The target was precorrin-3B methylase from Granulicella, possibly one domain of it.

Target sequence: MTPTQSIGIGCSSNATPEDILTLIHASIPTIFPATILATINRRAEIARTVAEALGINLLLYPAEVLAKIPSTLTTSQASLAHTGTPSIAEAAALAALGPLAHITLPRQTGHLCTCAVATIPSLESL

Starting binder, the first template: QQEQEELVEEWAKFTFSNFSKKNLANYIEYAEKALEIYKKNGREDPLAELFVEYAEEFYKKKKQ

This is the structural model for those sequences.
Amino acid sequence: MTPTQSIGIGCSSNATPEDILTLIHASIPTIFPATILATINRRAEIARTVAEALGINLLLYPAEVLAKIPSTLTTSQASLAHTGTPSIAEAAALAALGPLAHITLPRQTGHLCTCAVATIPSLESL
Amino acid sequence: QQEQEELVEEWAKFTFSNFSKKNLANYIEYAEKALEIYKKNGREDPLAELFVEYAEEFYKKKKQ
């Protein structure tokens, strides 16, 4: 099954897997089996636990790749204004699906963590 | 330009290195069809075209 949805996450070093799962389940009503979880390399351990709990695959990206994802792919000027840079959650979500993807759920904030969702459109919708 | 092409190469590497050969084939099929539709409608997407070229390279090298 080809992934059409990705979940990008960001978190502090003090976040727990439960913090992230709580935010994901509050924010994302439907998670398809082929969905990809994505985040920055330095969060690999917590992200693996979250991906295993969700039953989905994980992709990890170095900071320098995420920093260069074109800002025009993010959905919100408020996300840029909040951090001064694109959010890790939004950048990772876009990265996992490639340049044909767009954000469908902008950055959501939970306890010590964030998430966002990107999607690629069906061929029928083009 | 040259800097964007280096980004796409690195981006594709971290995306496709963990894809199965089947997932690469499925992505390539989707992306080629999507880009053909865009081109038919007068839209060019050279970034996406380059990204798909890297997916094809990973597909050719992938054993499974």

Every structure and every binding effect below was computed, not measured, and any of them could be mistaken.

**Mutant 1: N26V**

The first replacement, N26V, sat on helix 2 of the binder. One would expect this mutant, compared with the template, to bind the target just about as tightly. N26 had rested against target T2, and V26 did the same. The swap traded a polar side chain for a greasy one of similar size, and the single contact survived it. This edge of the interface seemed, by inference, to have little preference between the two. The template stayed as it was.

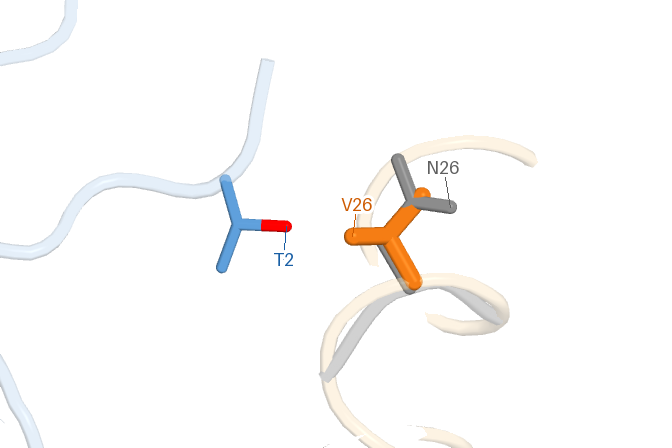
Close-up of N26V beside target T2, with the old side chain in gray, the new one in orange and the target in blue. Dashes in these pictures mark polar contacts in a single prediction; the text goes by what most predictions agree on, which may be fewer bonds.

**Mutant 2: A34Y**

The next replacement was A34Y, also on helix 2. It was predicted to weaken binding greatly. A34 had made only slight contact with target L100, L123 and L126. Y34 reached L100 and L126 firmly, and the binder's I37 gained L123. Against that, the binder's Y38 lost both L100 and L126, and T15 lost its H-bond to the backbone of A95. A likely reason is size: the large ring took up room that Y38 had been using. The template was kept.

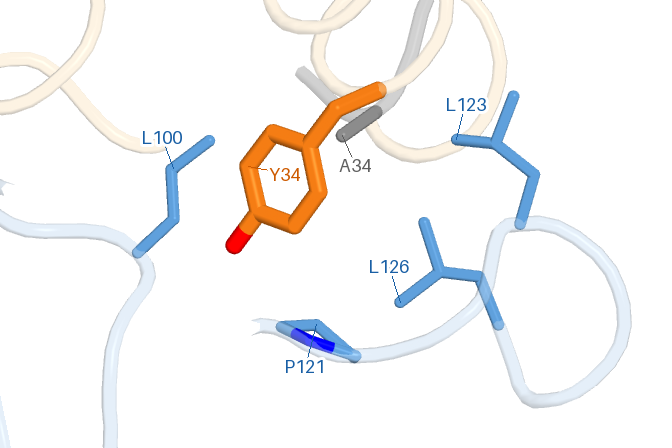
Close-up of A34Y with target L100, P121, L123 and L126.

**Mutant 3: F14A**

F14A shortened a side chain on helix 1. Per the model, it probably left recognition of the target about intact. F14 had packed against target Y61 and P62, while A14 touched only Y61. T15 again lost its H-bond to the backbone of A95, but the binder's E3 formed a salt bridge with target K68. The new charge pairing may have offset the lost greasy contact, though the model does not separate the two effects. The template did not change.

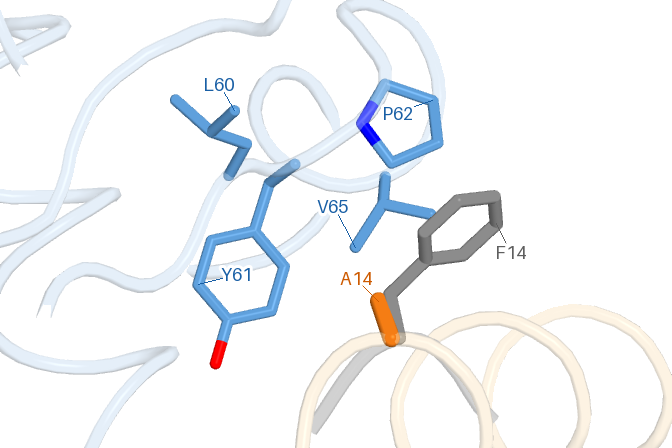
Close-up of F14A with target L60, Y61, P62 and V65.

**Mutant 4: K33W**

K33W put a large aromatic ring on helix 2 in place of a flexible, charged chain. One would expect this mutant to bind the target far more weakly than the template. K33 had lain along target L123. With W33, the model could not settle on a trustworthy placement of the binder, so there were no new contacts to compare. Tryptophan's bulk may have been the trouble, but that is only a guess. The template carried on without it.

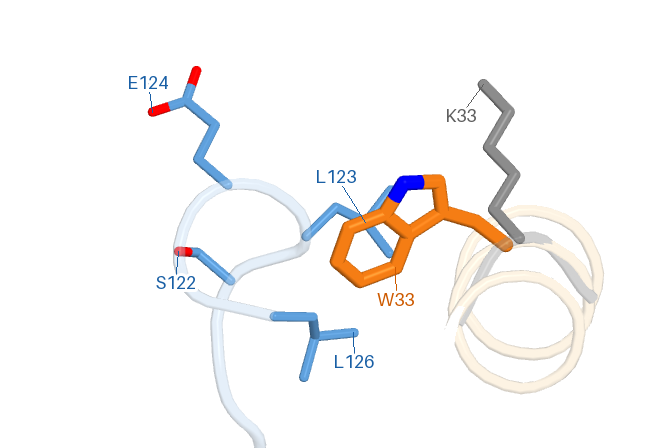
Close-up of K33W, the mutant laid onto the earlier design's pose, with target S122, L123, E124 and L126.

**Mutant 5: Y30S**

Y30S replaced a tyrosine in helix 2 with a small, polar serine. The mutant was predicted to weaken binding greatly. Y30 had packed on target I120 and L123 and H-bonded to the backbone of P121. S30 only grazed T2, T4 and I120, and the whole binder shifted. F14 gained V65, N18 gained L59, and Y27 H-bonded to the backbone of L97, but L7 lost V65 and T15 lost its backbone H-bond to A95. Serine was probably too small to fill the space the ring had held. The template remained in place.

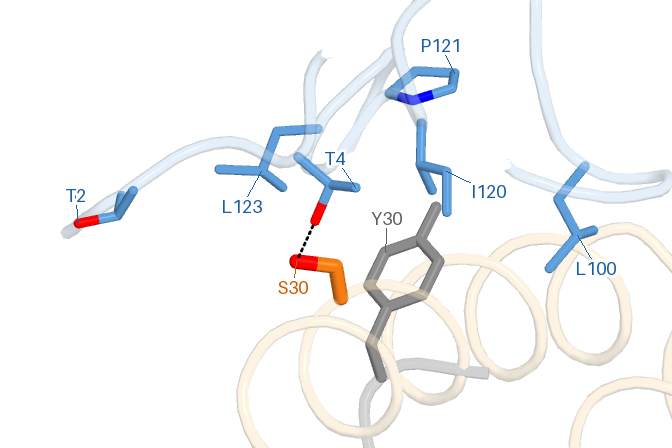
Close-up of Y30S with target T2, T4, L100, I120, P121 and L123.

**Mutant 6: A34V**

A34V returned to position 34 on helix 2 with a modest, greasy side chain. Per the model, it probably left recognition of the target about intact. V34 packed on target L100 and L126, which A34 had only brushed. Elsewhere L7 gained T72, Y30 gained T2, and Y27 H-bonded to the backbone of L97, while A48 lost P99. Unlike Y34, V34 did not cost Y38 its contacts, which fits the idea that ring size mattered here. The template was unchanged.

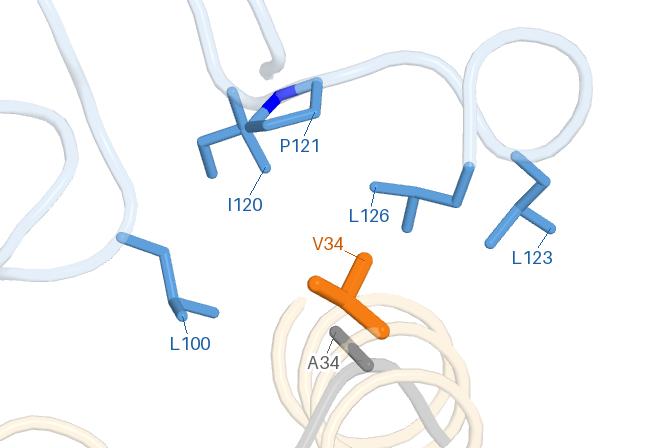
Close-up of A34V with target L100, I120, P121, L123 and L126.

**Mutant 7: F51L**

F51L exchanged an aromatic side chain on helix 3 for a smaller aliphatic one. One would expect this mutant to bind the target far more weakly than the template. F51 had packed on target G98 and P99. With L51, no dependable pose emerged, so its contacts could not be read. Both residues are greasy, so greasiness alone was evidently not enough; the flat ring, which often suits proline and glycine, may have been what counted. The template was retained.

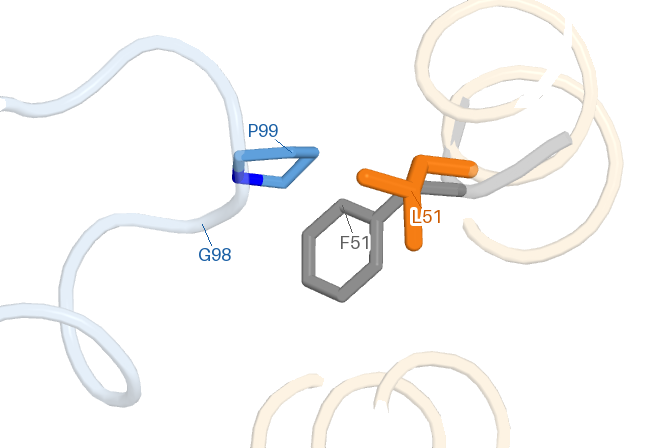
Close-up of F51L, the mutant laid onto the earlier design's pose, with target G98 and P99.

**Mutant 8: L7Y**

L7Y placed an aromatic ring with a hydroxyl near the start of helix 1. The replacement was predicted to have almost no effect on binding. L7 had packed on target V65 and K68. Y7 kept both and added H-bonds to the backbone of K68 and I69. F19 also gained P3 and L47 gained P70, while Y38 lost L100. These extra contacts brought no predicted benefit, and the contacts alone do not say why. The template stood.

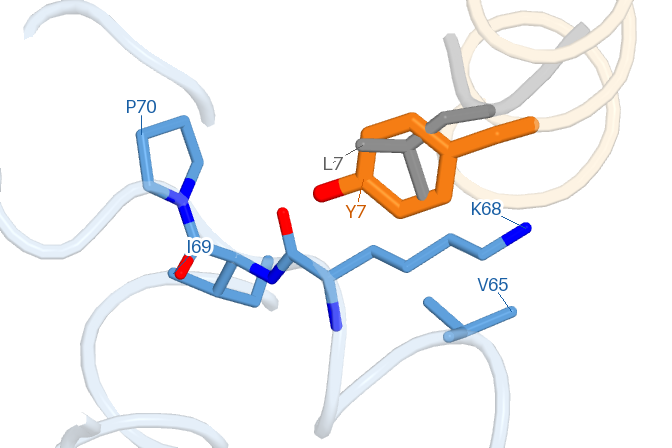
Close-up of L7Y with target V65, K68, I69 and P70.

**Mutant 9: N26S**

N26S revisited position 26 on helix 2 with a smaller polar residue. Per the model, it probably left recognition of the target about intact. S26 kept the packing on target T2 and added an H-bond to it. As with V26, the change in chemistry hardly registered, which suggests that this position carried little of the predicted binding. The template was not altered.

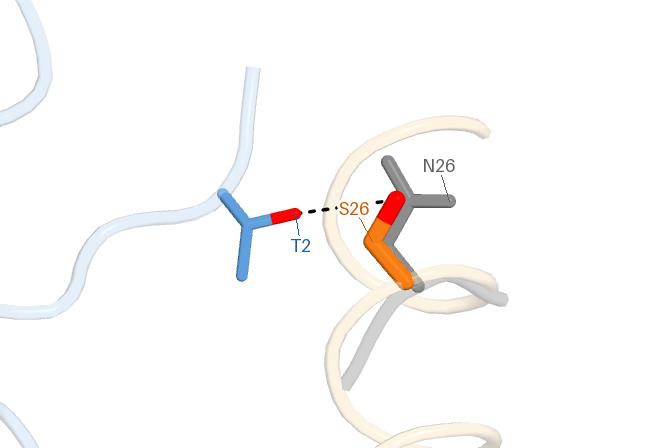
Close-up of N26S with target T2.

**Mutant 10: A34F**

A34F put a ring without a hydroxyl at position 34. One would expect this mutant to bind the target far more weakly than the template. F34 itself made plenty of contacts: target L100, I120, P121, L123 and L126. Q4 also H-bonded to T75, L7 gained T72 and Y30 gained T2. Yet Y38 lost L100 and L126, just as it had with Y34. Crowding by a large ring is again the likeliest reading, since V34 had been tolerated. The template was held.

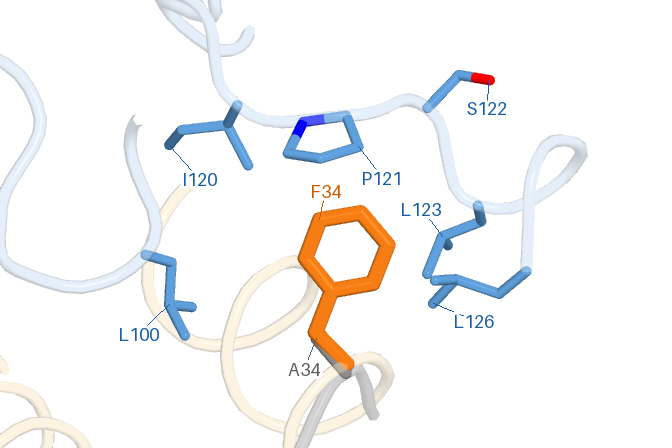
Close-up of A34F with target L100, I120, P121, S122, L123 and L126.

**Mutant 11: L7F**

L7F tried the plain aromatic ring at position 7 on helix 1. The replacement was predicted to improve binding. F7 kept L7's contacts with target V65 and K68 and added I69. F19 gained P3 and L47 gained P70, but Y7 had brought those two as well, so they do not explain the difference. An entirely nonpolar ring may simply have suited this greasy patch better than one carrying a hydroxyl. F7 was carried forward in the new template.

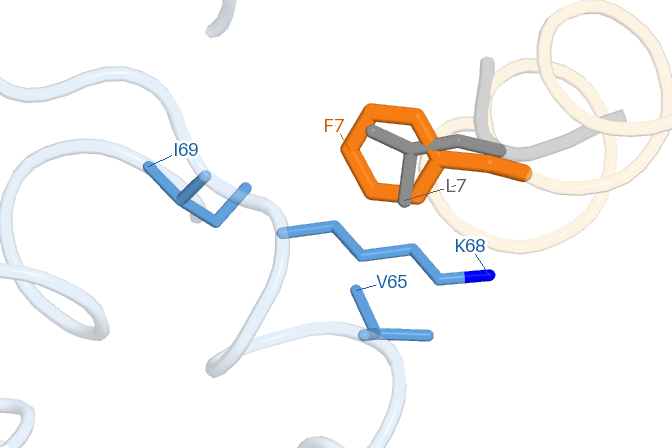
Close-up of L7F with target V65, K68 and I69.

**Mutant 12: I37G**

I37G, built on the F7 template, removed a side chain from helix 2. Per the model, it probably impaired recognition of the target severely. I37 had packed on target L126, and G37 held no lasting contact. Y38 also lost L126, Y30 lost L100 and L47 lost P70. Y30 and F7 picked up T2 and T72, and Y27 H-bonded to the backbone of L97. Glycine has no side chain to bury, and it also tends to loosen helices, so either effect could have contributed. The template kept I37.

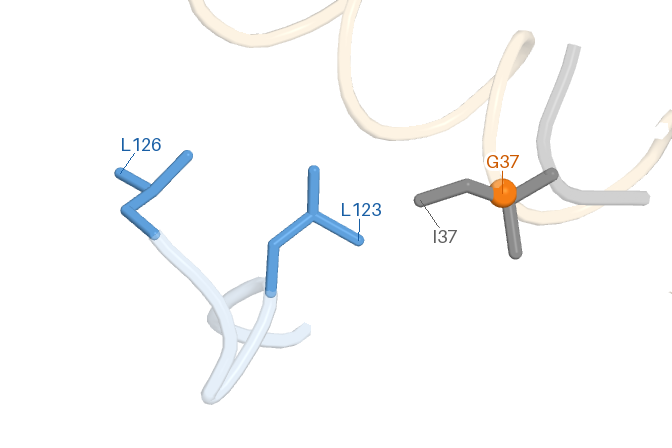
Close-up of I37G with target L123 and L126.

**Mutant 13: L47F**

L47F enlarged a greasy residue on helix 3. One would expect this mutant to bind the target more weakly than the template. L47 had packed on target P70 and P99. F47 kept P99 but exchanged P70 for T72, and its neighbor A48 lost L100. The bulkier ring probably fitted less well between the binder and this proline-rich stretch. The template went on with L47.

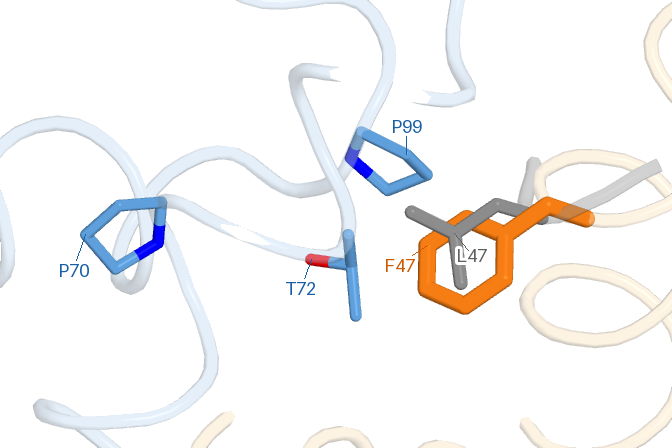
Close-up of L47F with target P70, T72 and P99.

**Mutant 14: F14I**

F14I put a branched aliphatic side chain at position 14 on helix 1. The replacement was predicted to improve binding. I14 packed on target Y61 and P62, exactly as F14 had. Elsewhere, N23 H-bonded to T2 and Y27 to the backbone of L97, while F19 lost I36 and L47 lost P99. The direct contacts do not account for the gain; a more compact greasy chain may have fitted better, where alanine had given up P62. The new template carried both F7 and I14.

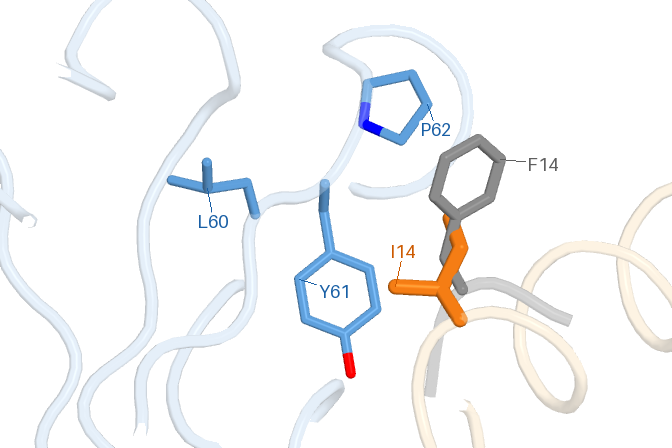
Close-up of F14I with target L60, Y61 and P62.

**Mutant 15: W11M**

W11M replaced the tryptophan of helix 1 with a slim, flexible chain. Per the model, it probably impaired recognition of the target severely. W11 had packed on target V65, I69, A95, G98 and P99 and H-bonded to the backbone of A95. M11 kept only V65 and A95. N18, N23 and N26 gained small contacts, but Y27 lost its H-bond and L47 lost P70. Methionine is greasy but lacks the broad ring, which probably explains the shrunken footprint. The template kept W11.

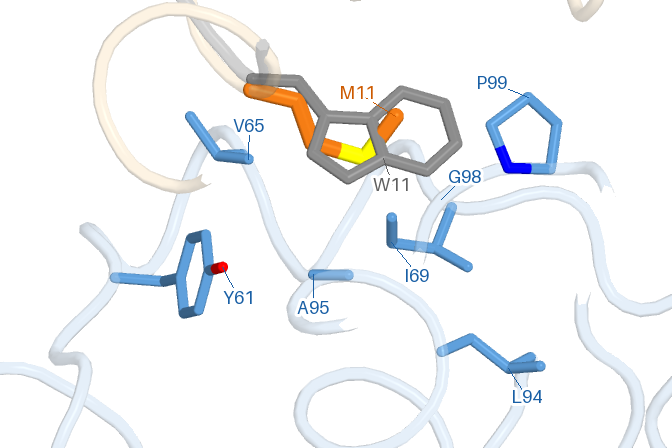
Close-up of W11M with target Y61, V65, I69, L94, A95, G98 and P99.

**Mutant 16: Y30T**

Y30T tested another small, polar residue at position 30 on helix 2. One would expect this mutant to bind the target far more weakly than the template. Y30 had packed on target L100, I120, P121 and L123 and H-bonded to the backbone of P121; T30 touched only I120. Y27, L35 and I37 gained contacts with L97, L100 and L123, but W11 lost V65, T15 its backbone H-bond and F19 P3. As with serine, the missing ring is the probable cause. The template was left alone.

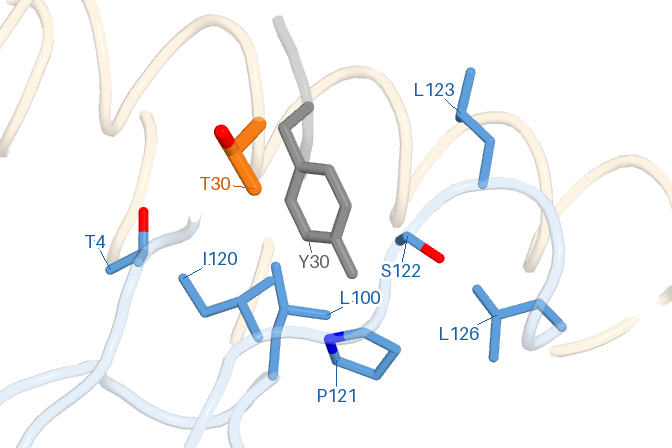
Close-up of Y30T with target T4, L100, I120, P121, S122, L123 and L126.

**Mutant 17: N23D**

N23D gave helix 2 a negative charge. The replacement was predicted to have almost no effect on binding. N23 had H-bonded to target T2; D23 kept that and added an H-bond to the backbone of M1. Y27 lost its H-bond to the backbone of L97. The gain and the loss may have balanced. The template was not updated.

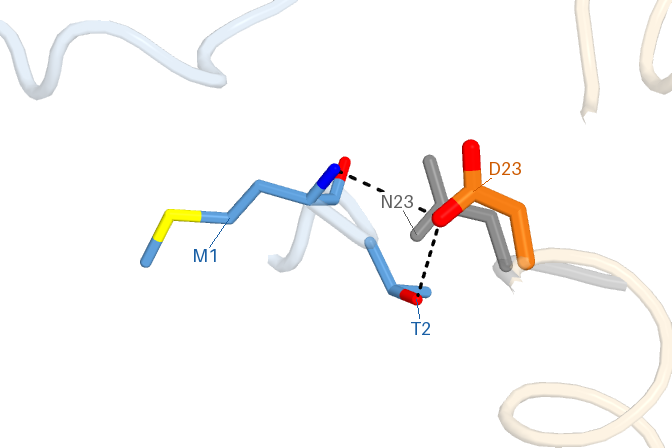
Close-up of N23D with target M1 and T2.

**Mutant 18: Y38L**

Y38L swapped a tyrosine on helix 2 for an aliphatic residue. Per the model, it probably left recognition of the target about intact. Y38 had packed on target L100 and L126, which L38 only grazed. I37 gained L123, and Y27 again lost its H-bond to L97. I37's new contact may have made up part of the loss. Y38's contacts were therefore not indispensable, so losing them cannot be the whole story behind Y34 and F34. The template remained the same.

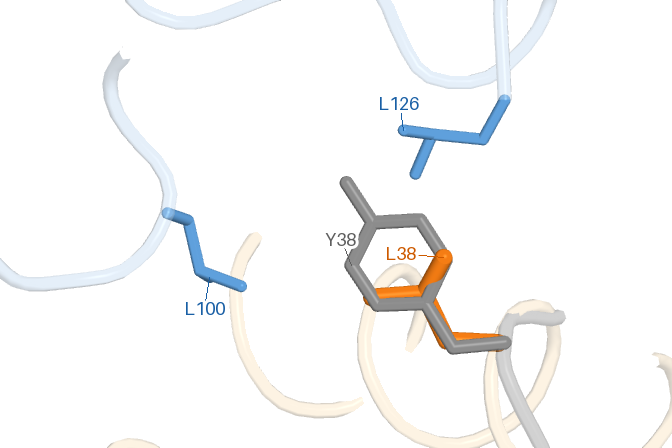
Close-up of Y38L with target L100 and L126.

**The final design**

The best design was the template from mutant 14, carrying L7F and F14I. It was predicted to bind far better than the starting binder, with a confidently modelled interface.

Final binder: QQEQEEFVEEWAKITFSNFSKKNLANYIEYAEKALEIYKKNGREDPLAELFVEYAEEFYKKKKQ

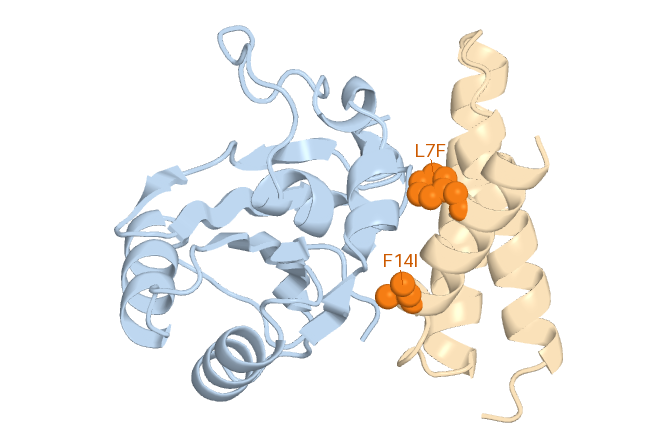
The whole final complex, with the target in pale blue, the binder in pale orange and the side chains that differ from the start as orange spheres.

**What this target wants from a binder**

The predictions favored a greasy, well-fitted surface with large rings at particular places. On helix 1, W11 was the anchor over target V65, I69, A95, G98 and P99, and methionine could not stand in for it. F7 suited V65, K68 and I69 better than leucine or tyrosine. At position 14, beside Y61 and P62, isoleucine was favored over phenylalanine, while alanine merely matched phenylalanine.

On helix 2, Y30 belonged against L100, I120, P121 and L123; serine and threonine both failed there in the model, though no other large residue was tried. I37 needed a real side chain near L126. Position 34 accepted alanine or valine but not phenylalanine or tyrosine, so it should stay small. Tryptophan at position 33 was also best avoided. On helix 3, F51 was preferred over leucine against G98 and P99, and L47 over phenylalanine near P70.

Positions 23, 26 and 38 tolerated the changes tried, so they look like the freer places to adjust other properties. More contacts did not reliably mean better predicted binding: F34 and Y7 both added some without gaining anything. The predictions favor keeping the large rings at 7, 11, 30 and 51, and filling the space around them with side chains that fit without crowding.